# Reading an interface: a minibinder for a tautomerase-like protein

The starting design was a 68-residue minibinder whose three helices lay against a 4-oxalocrotonate tautomerase-like domain-containing protein from leotiomyceta.

Target sequence: MPLMYLSYTEGTFTPDALNQVVDQITRDGISLEKLPLTPWVHSTTWVFAREYPRAQVFHGGKSTGARGFVALDINVIQGGYSAATKQELIKRVTDTVGKYGDLPTDEPRRVYVIIREVAESNWGFDGQTIDLEMLRNPPEDLKPL

Starting binder: SSEREEMYGFNEDDLETAQGILSNLIGMLEAEEAAGVPKDAESYQEIEEDIEATEGQIAYVKSKLAAL

The predicted pose of the binder on its target:
């Protein structure tokens, strides 16, 4: 159940490309967290996508005027990921952005992926704290949020 | 196949994702072996647990797809 904020420069993704990226990173996040791949679990994973005007994206303190800057902030429940699955998540997100995004091919992919681990007691939904054991063993009949 | 796709449900893309993850985790385990990491090391055992969990996800998704 990652909660993600995807920030990107204007012109990096077409609407269809953005949909493909968001779909794939959602699947990656759920699967790497080792959750049951149910409709309810899918519905717990949210992505807020925000396009920035090129003049408002800065590289080394300078306005870029260019597309292809991407940052993904991923909030996850602590204990859901190992070092290996974090490494895999970072790789898969970066590869997915590179596949669908309009990034320069002769430069490093300008993709930051930041994973923040949040204790169960620090994560609320609908006025209640989250329980990782419940996420991994949800009641069979839970409907999507 | 489109009947197996739901807005918030699993489908063949979930299976493909989990299979790709499994392949890469196996590669990470093999790289630790090649580097001489012992099988009782914490890093080795964590990857083994990740592999086992991912295999369980693959079995789960295959079972659900077969029931559609």

Binder helix 1 rested Y8 against target P39, H42 and P144. Helix 2 ran from a salt bridge between its D14 and target R27, through I21 on target L32 and R92, to M28 on target A84, Q87 and E88. Helix 3 paired D50 with target K34, hydrogen-bonded Q57 to target S31, and laid Y60 and V61 on target L37.

All structures and binding outcomes here were computed, and none was tested experimentally. Each round modified the best design so far, called the incumbent, and was judged against it.

## 1. V61→M

Swapped into the starting design, V61→M boosted predicted binding. Both side chains touched target L37 from binder helix 3, but the longer, more flexible methionine may have fitted the leucine better. Elsewhere, binder E5 and D13 gained salt bridges to target R27, while binder Y8 and I47 lost some packing. This variant became the incumbent.

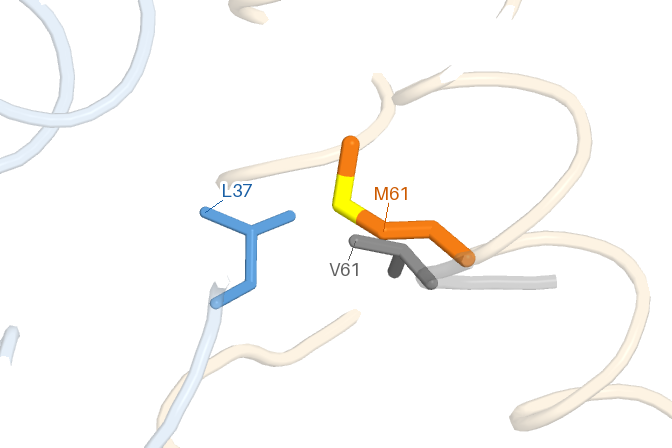
V61→M beside target L37, with the old side chain in gray, the new one in orange and the target in blue. The close-ups each come from a single predicted structure, whose polar contacts are dashed; only those that persist from model to model count as bonds in the text.

## 2. L25→H/A53→F

Computationally, the binder carrying L25→H/A53→F bound far less favorably than the incumbent. Binder L25 had only grazed target A84, whereas histidine hydrogen-bonded to target E88. Phenylalanine kept the alanine's contact with target K34, but nearby binder Q57 lost part of its hold on target S31. The bulky ring may have disturbed helix 3, though neither substitution was tested alone. Both were dropped.

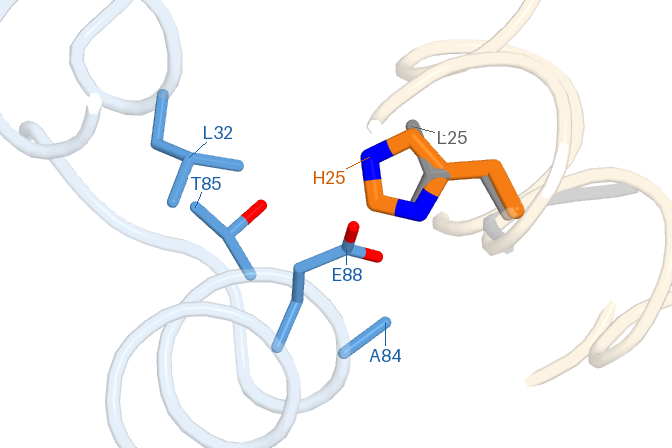
L25→H with target L32, A84, T85 and E88.

## 3. A18→V/E46→P

With A18→V/E46→P, predicted binding got much worse. Binder A18 had lightly touched target S31, and binder E46 had rested on target S82. The variant could not be placed reliably on the target, so its contacts were unknown. Proline lacks the backbone NH that a helix needs, and valine is a poorer helix former than alanine, so either could have been responsible. The incumbent stayed.

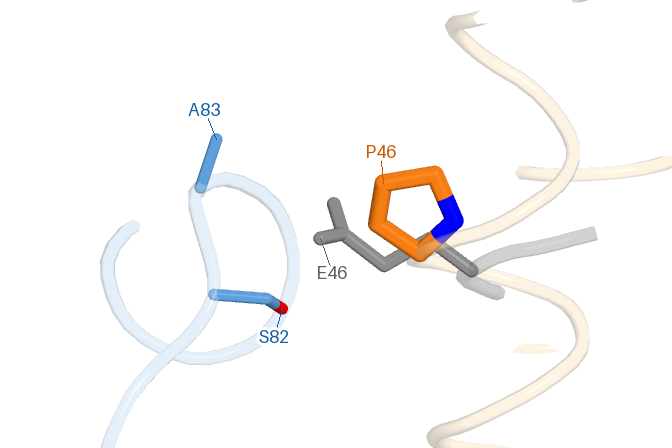
E46→P near target S82 and A83.

## 4. T17→N/M28→I

The predicted effect of T17→N/M28→I on target engagement was a large reduction. In binder helix 2, asparagine kept threonine's hydrogen bond to target Q24 and added bonds to target D28 and R92, but gave up packing against target R27 and D28. Isoleucine only brushed target A84 and E88, where methionine had lain across both and Q87. The extra hydrogen bonds apparently did not repay the lost packing, and the pair was discarded.

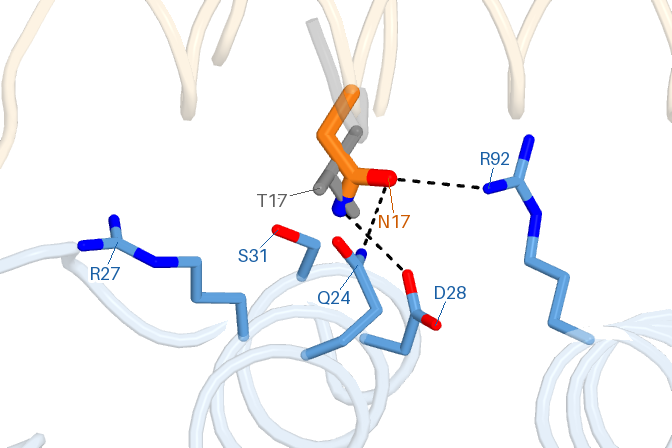
T17→N among target Q24, R27, D28, S31 and R92.

## 5. N24→D/L25→Y

The N24→D/L25→Y variant's predicted affinity increased. Binder N24 had hydrogen-bonded to target E88; aspartate sat beside that like charge but formed a salt bridge with target K91. Tyrosine turned leucine's marginal contact into packing against target K34 and A84, with hydrogen bonds to K34 and T85. A ring tipped with a hydroxyl plausibly suited this partly polar patch. The credit could not be divided, and both substitutions entered the incumbent.

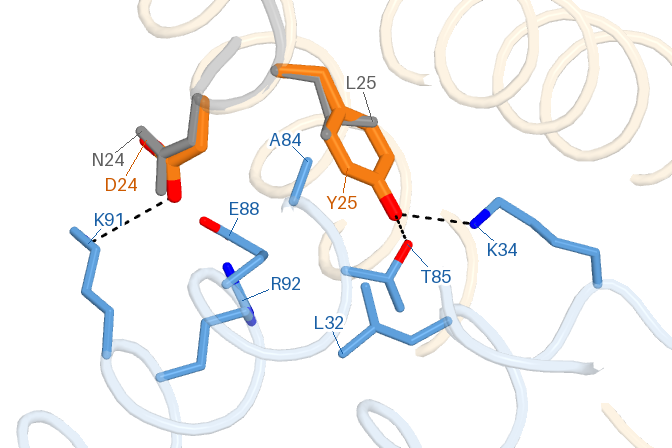
N24→D/L25→Y with target K34, A84, T85, E88 and K91.

## 6. G9→E/D50→A

In terms of predicted binding, G9→E/D50→A made the binder far inferior to the incumbent. Binder G9, in the loop after helix 1, had skimmed target T38, P39 and H42. Binder D50 had held a salt bridge to target K34 and hydrogen bonds to S82 and T85, none of which an alanine side chain can make. That loss was a plausible cause, as was crowding by glutamate, but no trustworthy pose emerged to check. Neither was kept.

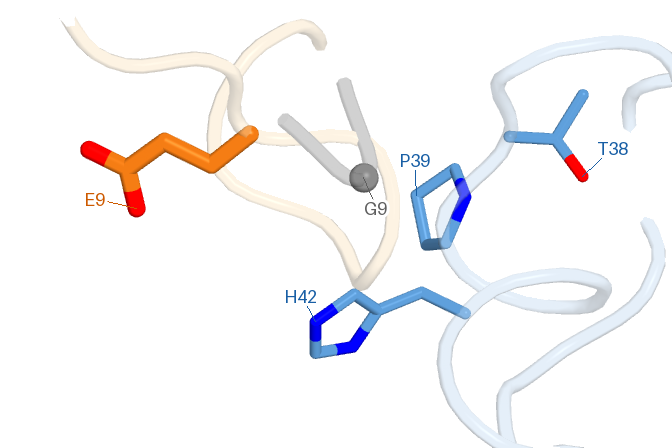
G9→E near target T38, P39 and H42, with the variant laid onto the earlier design's pose.

## 7. D14→H/D24→E

Introduced into the incumbent, D14→H/D24→E severely impaired modeled binding. Glutamate preserved the contacts of binder D24 with target E88 and K91. Histidine still touched target R27 but lacked aspartate's salt bridge, and binder E5 and N11 also lost their bonds to that arginine. The weakened network around R27 was the likelier explanation, and the variant was set aside.

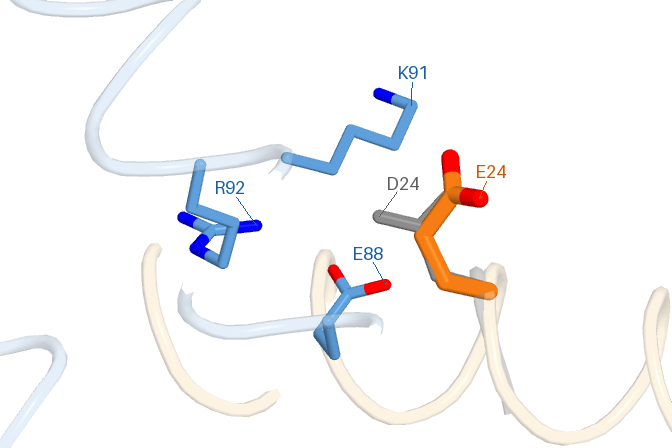
D24→E beside target E88, K91 and R92.

## 8. Y8→F/I21→L

In the calculations, the binder with Y8→F/I21→L compared very unfavorably with the incumbent. Either ring at binder position 8 made only glancing contact with target L37, T38 and P39. Leucine retained isoleucine's packing on target L32, E88 and R92, and added S31. These contacts did not explain the drop: even conservative substitutions could fare badly. The incumbent was unchanged.

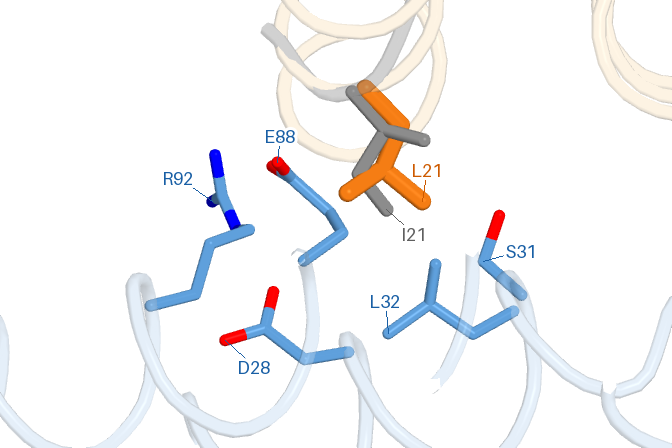
I21→L among target D28, S31, L32, E88 and R92.

## 9. F10→Y/D24→N

For F10→Y/D24→N, computed binding got far worse. Tyrosine lay against target L37 as binder loop residue F10 had. Restoring asparagine at binder position 24 recovered the hydrogen bond to target E88 but removed the salt bridge to K91. This was consistent with that bridge mattering, although the new hydroxyl or weakened contacts with target R27 could also have contributed. Both substitutions were rejected.

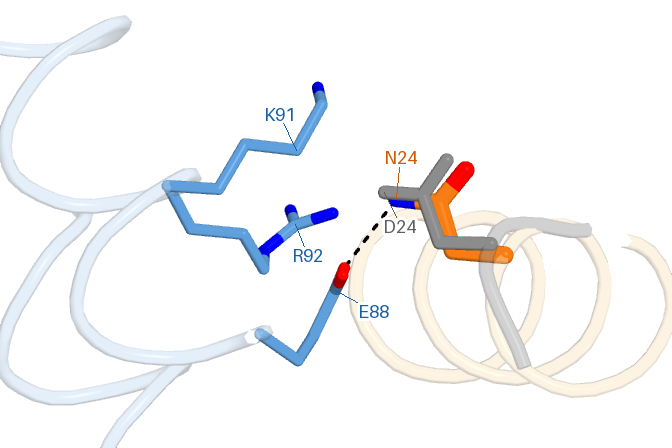
D24→N beside target E88, K91 and R92.

## 10. G9→I/Q57→H

G9→I/Q57→H reduced predicted engagement relative to the incumbent. Isoleucine made no lasting contact where binder G9 had skimmed the target. Binder Q57 had hydrogen-bonded to both the side chain and backbone of target S31; histidine instead leaned on target K34 and bonded to its backbone. Glutamine's flexible amide may have suited the serine better than a rigid ring. The pair was not carried forward.

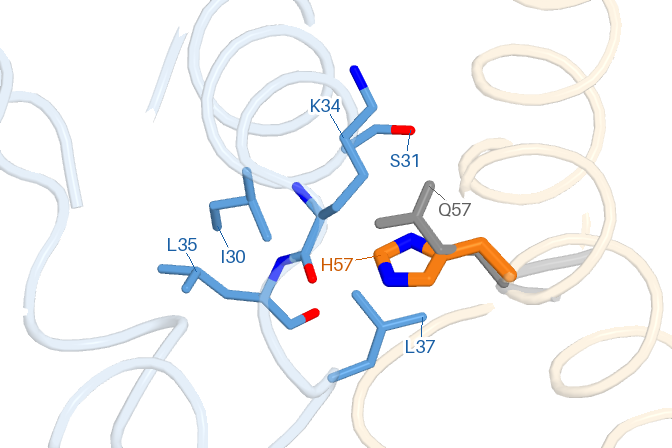
Q57→H with target I30, S31, K34, L35 and L37.

## 11. E5→V/Y8→V

The modeled affinity of the E5→V/Y8→V variant decreased. Binder position 5 traded its salt bridge to target R27, and its proximity to the like-charged target D23, for contact with H42. Binder position 8 still only brushed target L37, T38 and P39. Two β-branched residues may have weakened helix 1, in addition to any cost of the lost bridge. The incumbent stood.

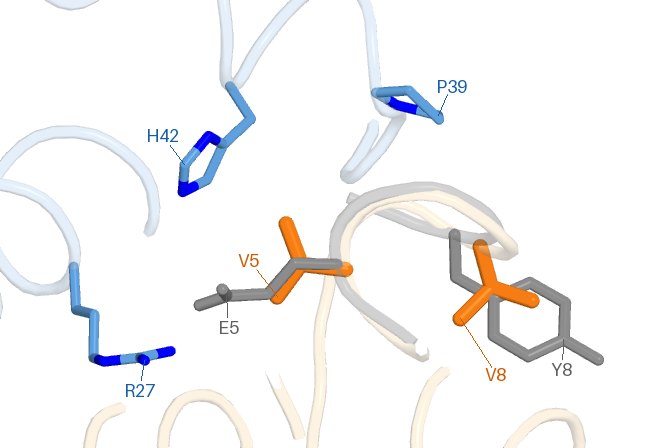
E5→V/Y8→V near target R27, P39 and H42.

## 12. G9→Y/M28→V

By prediction, G9→Y/M28→V left the binder far inferior to the incumbent. Tyrosine pressed against target T38, P39 and H42, which glycine had hardly reached. Valine, however, had no stable contact to replace methionine's with target A84, Q87 and E88, and binder Y25 lost its hydrogen bond to target K34. As in round 4, a shorter residue at binder position 28 accompanied a large loss. Neither substitution was retained.

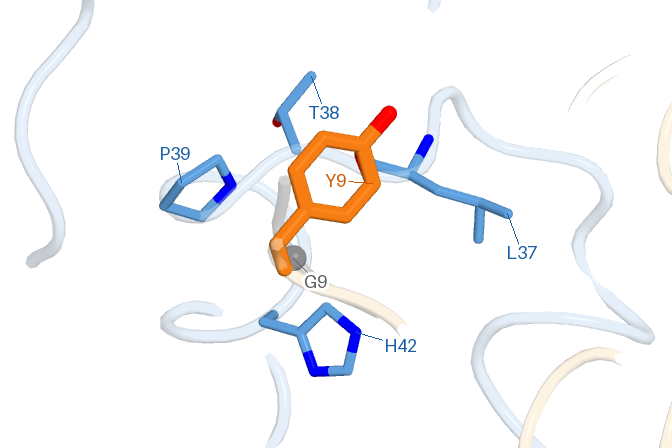
G9→Y against target L37, T38, P39 and H42.

## 13. G56→A

Swapped into the incumbent, G56→A left predicted binding about the same. Neither glycine nor alanine at this position in binder helix 3 made steady contact with the target. Alanine generally stabilizes a helix relative to glycine, but no binding benefit was evident here, and the incumbent kept G56.

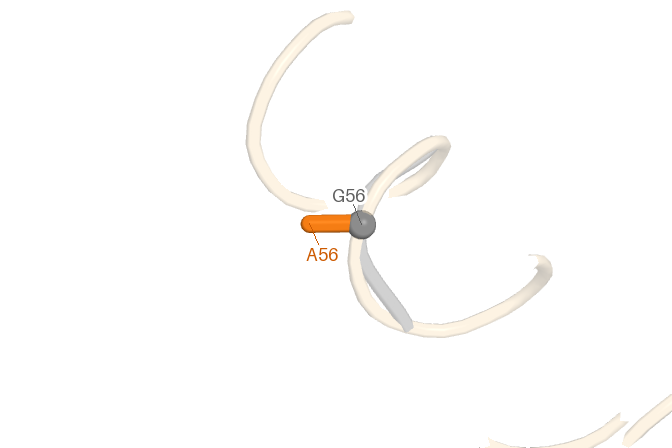
G56→A, with no target residue close enough to be drawn.

## 14. F10→H/M61→F

Computationally, the binder carrying F10→H/M61→F bound less favorably than the incumbent. Both original residues had touched target L37. Phenylalanine maintained that contact from binder position 61, but the more polar histidine lost it, and binder E5 and N11 lost bonds to target R27. Thinner hydrophobic cover over the leucine was one reasonable explanation. The variant was dropped.

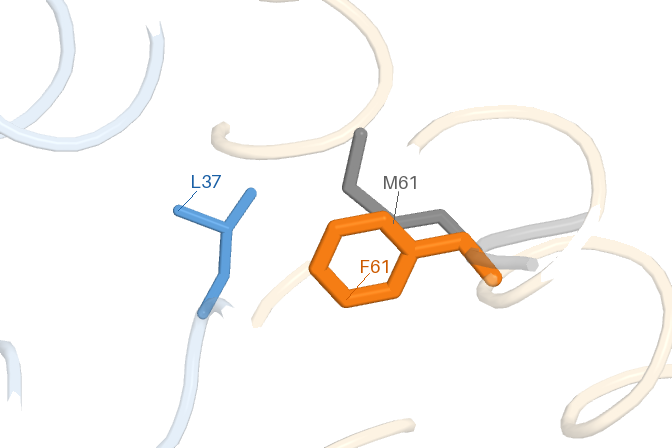
M61→F beside target L37.

## 15. G9→A/G56→A

With G9→A/G56→A, predicted binding got better. Neither alanine touched the target consistently, yet contacts along helix 1 changed. Binder R4 hydrogen-bonded to the backbone of target L145, binder Y8 settled on target P39, and binder E5 exchanged its salt bridge to target R27 for packing on P144. Since G56→A alone had been neutral, the gain probably depended on A9, perhaps because it restrained the loop and positioned the helix. Both substitutions joined the incumbent.

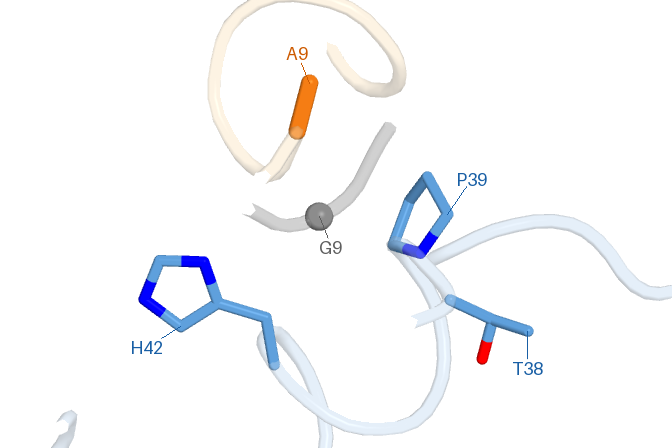
G9→A near target T38, P39 and H42.

## 16. M7→H/I21→Y

The computed effect of M7→H/I21→Y was sharply reduced engagement. Histidine lost binder M7's faint contact with target H42. Tyrosine hydrogen-bonded to target D28 and reached S31 and L89, but gave up isoleucine's contact with L32. Binder D24 also switched its salt bridge from target K91 to R92. The large ring may have forced the middle of the interface to rearrange. The incumbent remained.

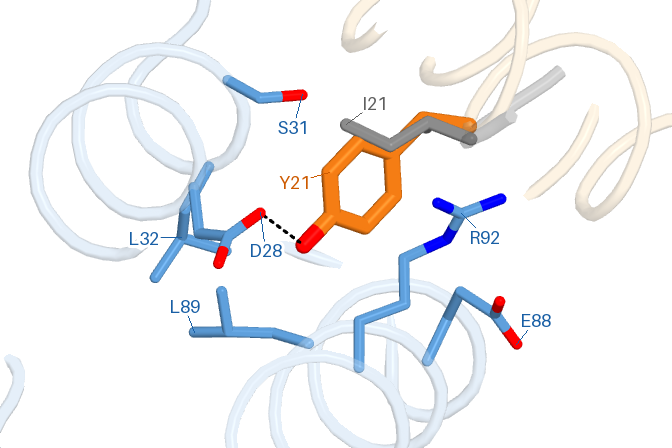
I21→Y among target D28, S31, L32, E88, L89 and R92.

## 17. M28→N

The M28→N variant's predicted affinity decreased. Asparagine only grazed target A84, where methionine had spanned A84, Q87 and E88, and binder Y25 lost its packing against target K34. This single substitution supported what rounds 4 and 12 had suggested: the site seemed to need a long, flexible, nonpolar side chain. Binder M28 stayed.

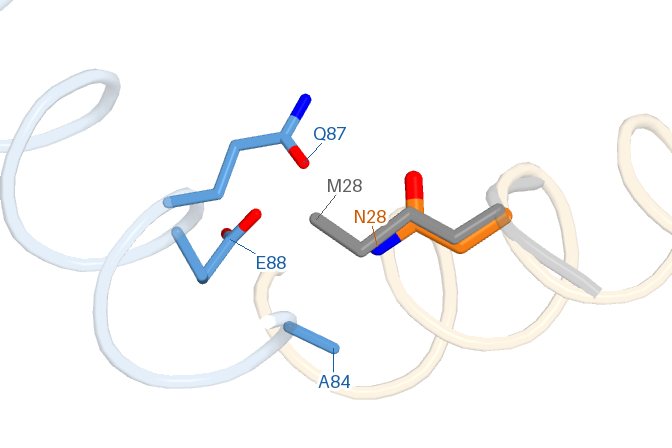
M28→N near target A84, Q87 and E88.

## 18. D14→E/I21→Y

In terms of expected binding, D14→E/I21→Y made the binder much inferior to the incumbent. Glutamate kept the charge of binder D14 but lost the salt bridge to target R27, touching L37 instead. Tyrosine again bonded to target D28, this time retaining L32, so losing that leucine could not explain both tyrosine results. Binder helix 1 also lost contacts with target P39, P144 and L145. Side-chain size may have mattered at either position, and both substitutions were discarded.

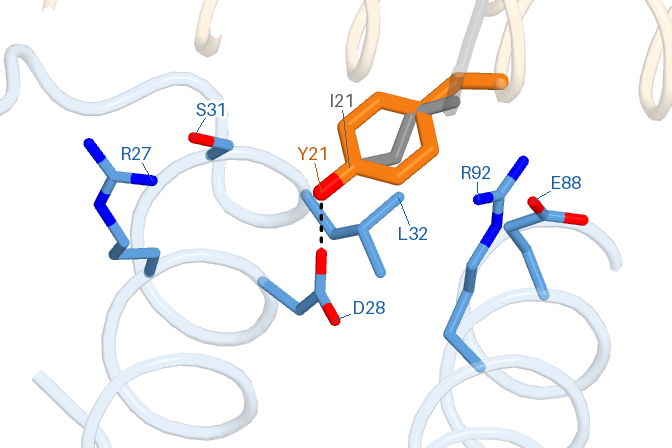
I21→Y with target R27, D28, S31, L32, E88 and R92.

## 19. M61→V

Introduced into the incumbent, M61→V impaired predicted binding. Valine still touched target L37, while binder Q57 gained a hydrogen bond to the backbone of target L35 and binder E46 lost contact with target S82. Those shifts offered no clear explanation, but the reversal confirmed round 1's preference for methionine in a different background. Binder M61 was kept.

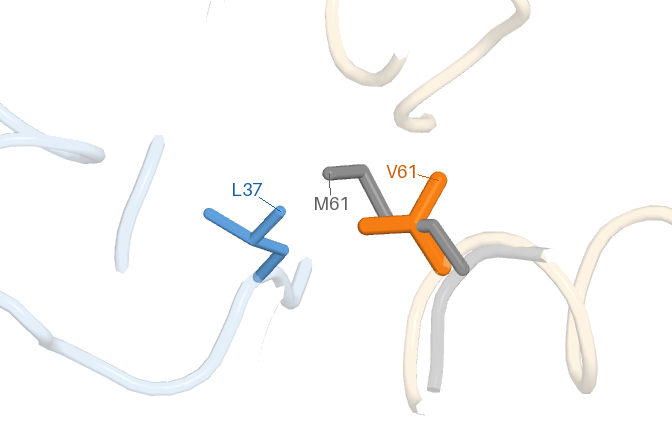
M61→V beside target L37.

## The final design

The best design overall came from round 15 and carried G9→A/N24→D/L25→Y/G56→A/V61→M. It was predicted to bind far better than the starting design, with a confidently modeled interface.

Final binder: SSEREEMYAFNEDDLETAQGILSDYIGMLEAEEAAGVPKDAESYQEIEEDIEATEAQIAYMKSKLAAL

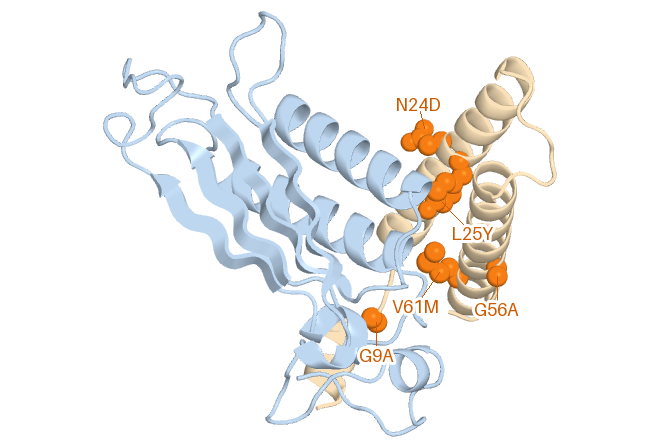
The final complex, with the target in pale blue, the binder in pale orange and side chains that differ from the start as orange spheres.

## What the target wanted

The predictions favored acidic binder residues facing the target's basic ones: D13 and D14 at target R27, D24 at target K91, and D50 at target K34. Polar support came from binder N11 at target R27, T17 at target Q24, Q57 at target S31, and Y25 at target K34 and T85.

They also favored nonpolar side chains of particular shapes. The clearest evidence, from single substitutions, was for methionine at binder position 28, across target A84, Q87 and E88, and at position 61, on target L37. Paired substitutions suggested keeping binder F10 on target L37, I21 on target L32, and Y8 near target P39. Alanine at binder position 9 appeared to help indirectly, by seating helix 1 against the target's C-terminal residues.

The models argued against shortening binder M28 or M61. Less certainly, because the substitutions came in pairs, they disfavored large residues at binder positions 9 and 53, leucine or tyrosine at 21, proline in helix 3, and replacing the aspartates at 14, 24 or 50. New hydrogen bonds often accompanied worse predictions, so the favored designs were those that added contacts while largely preserving the central packing and salt bridges.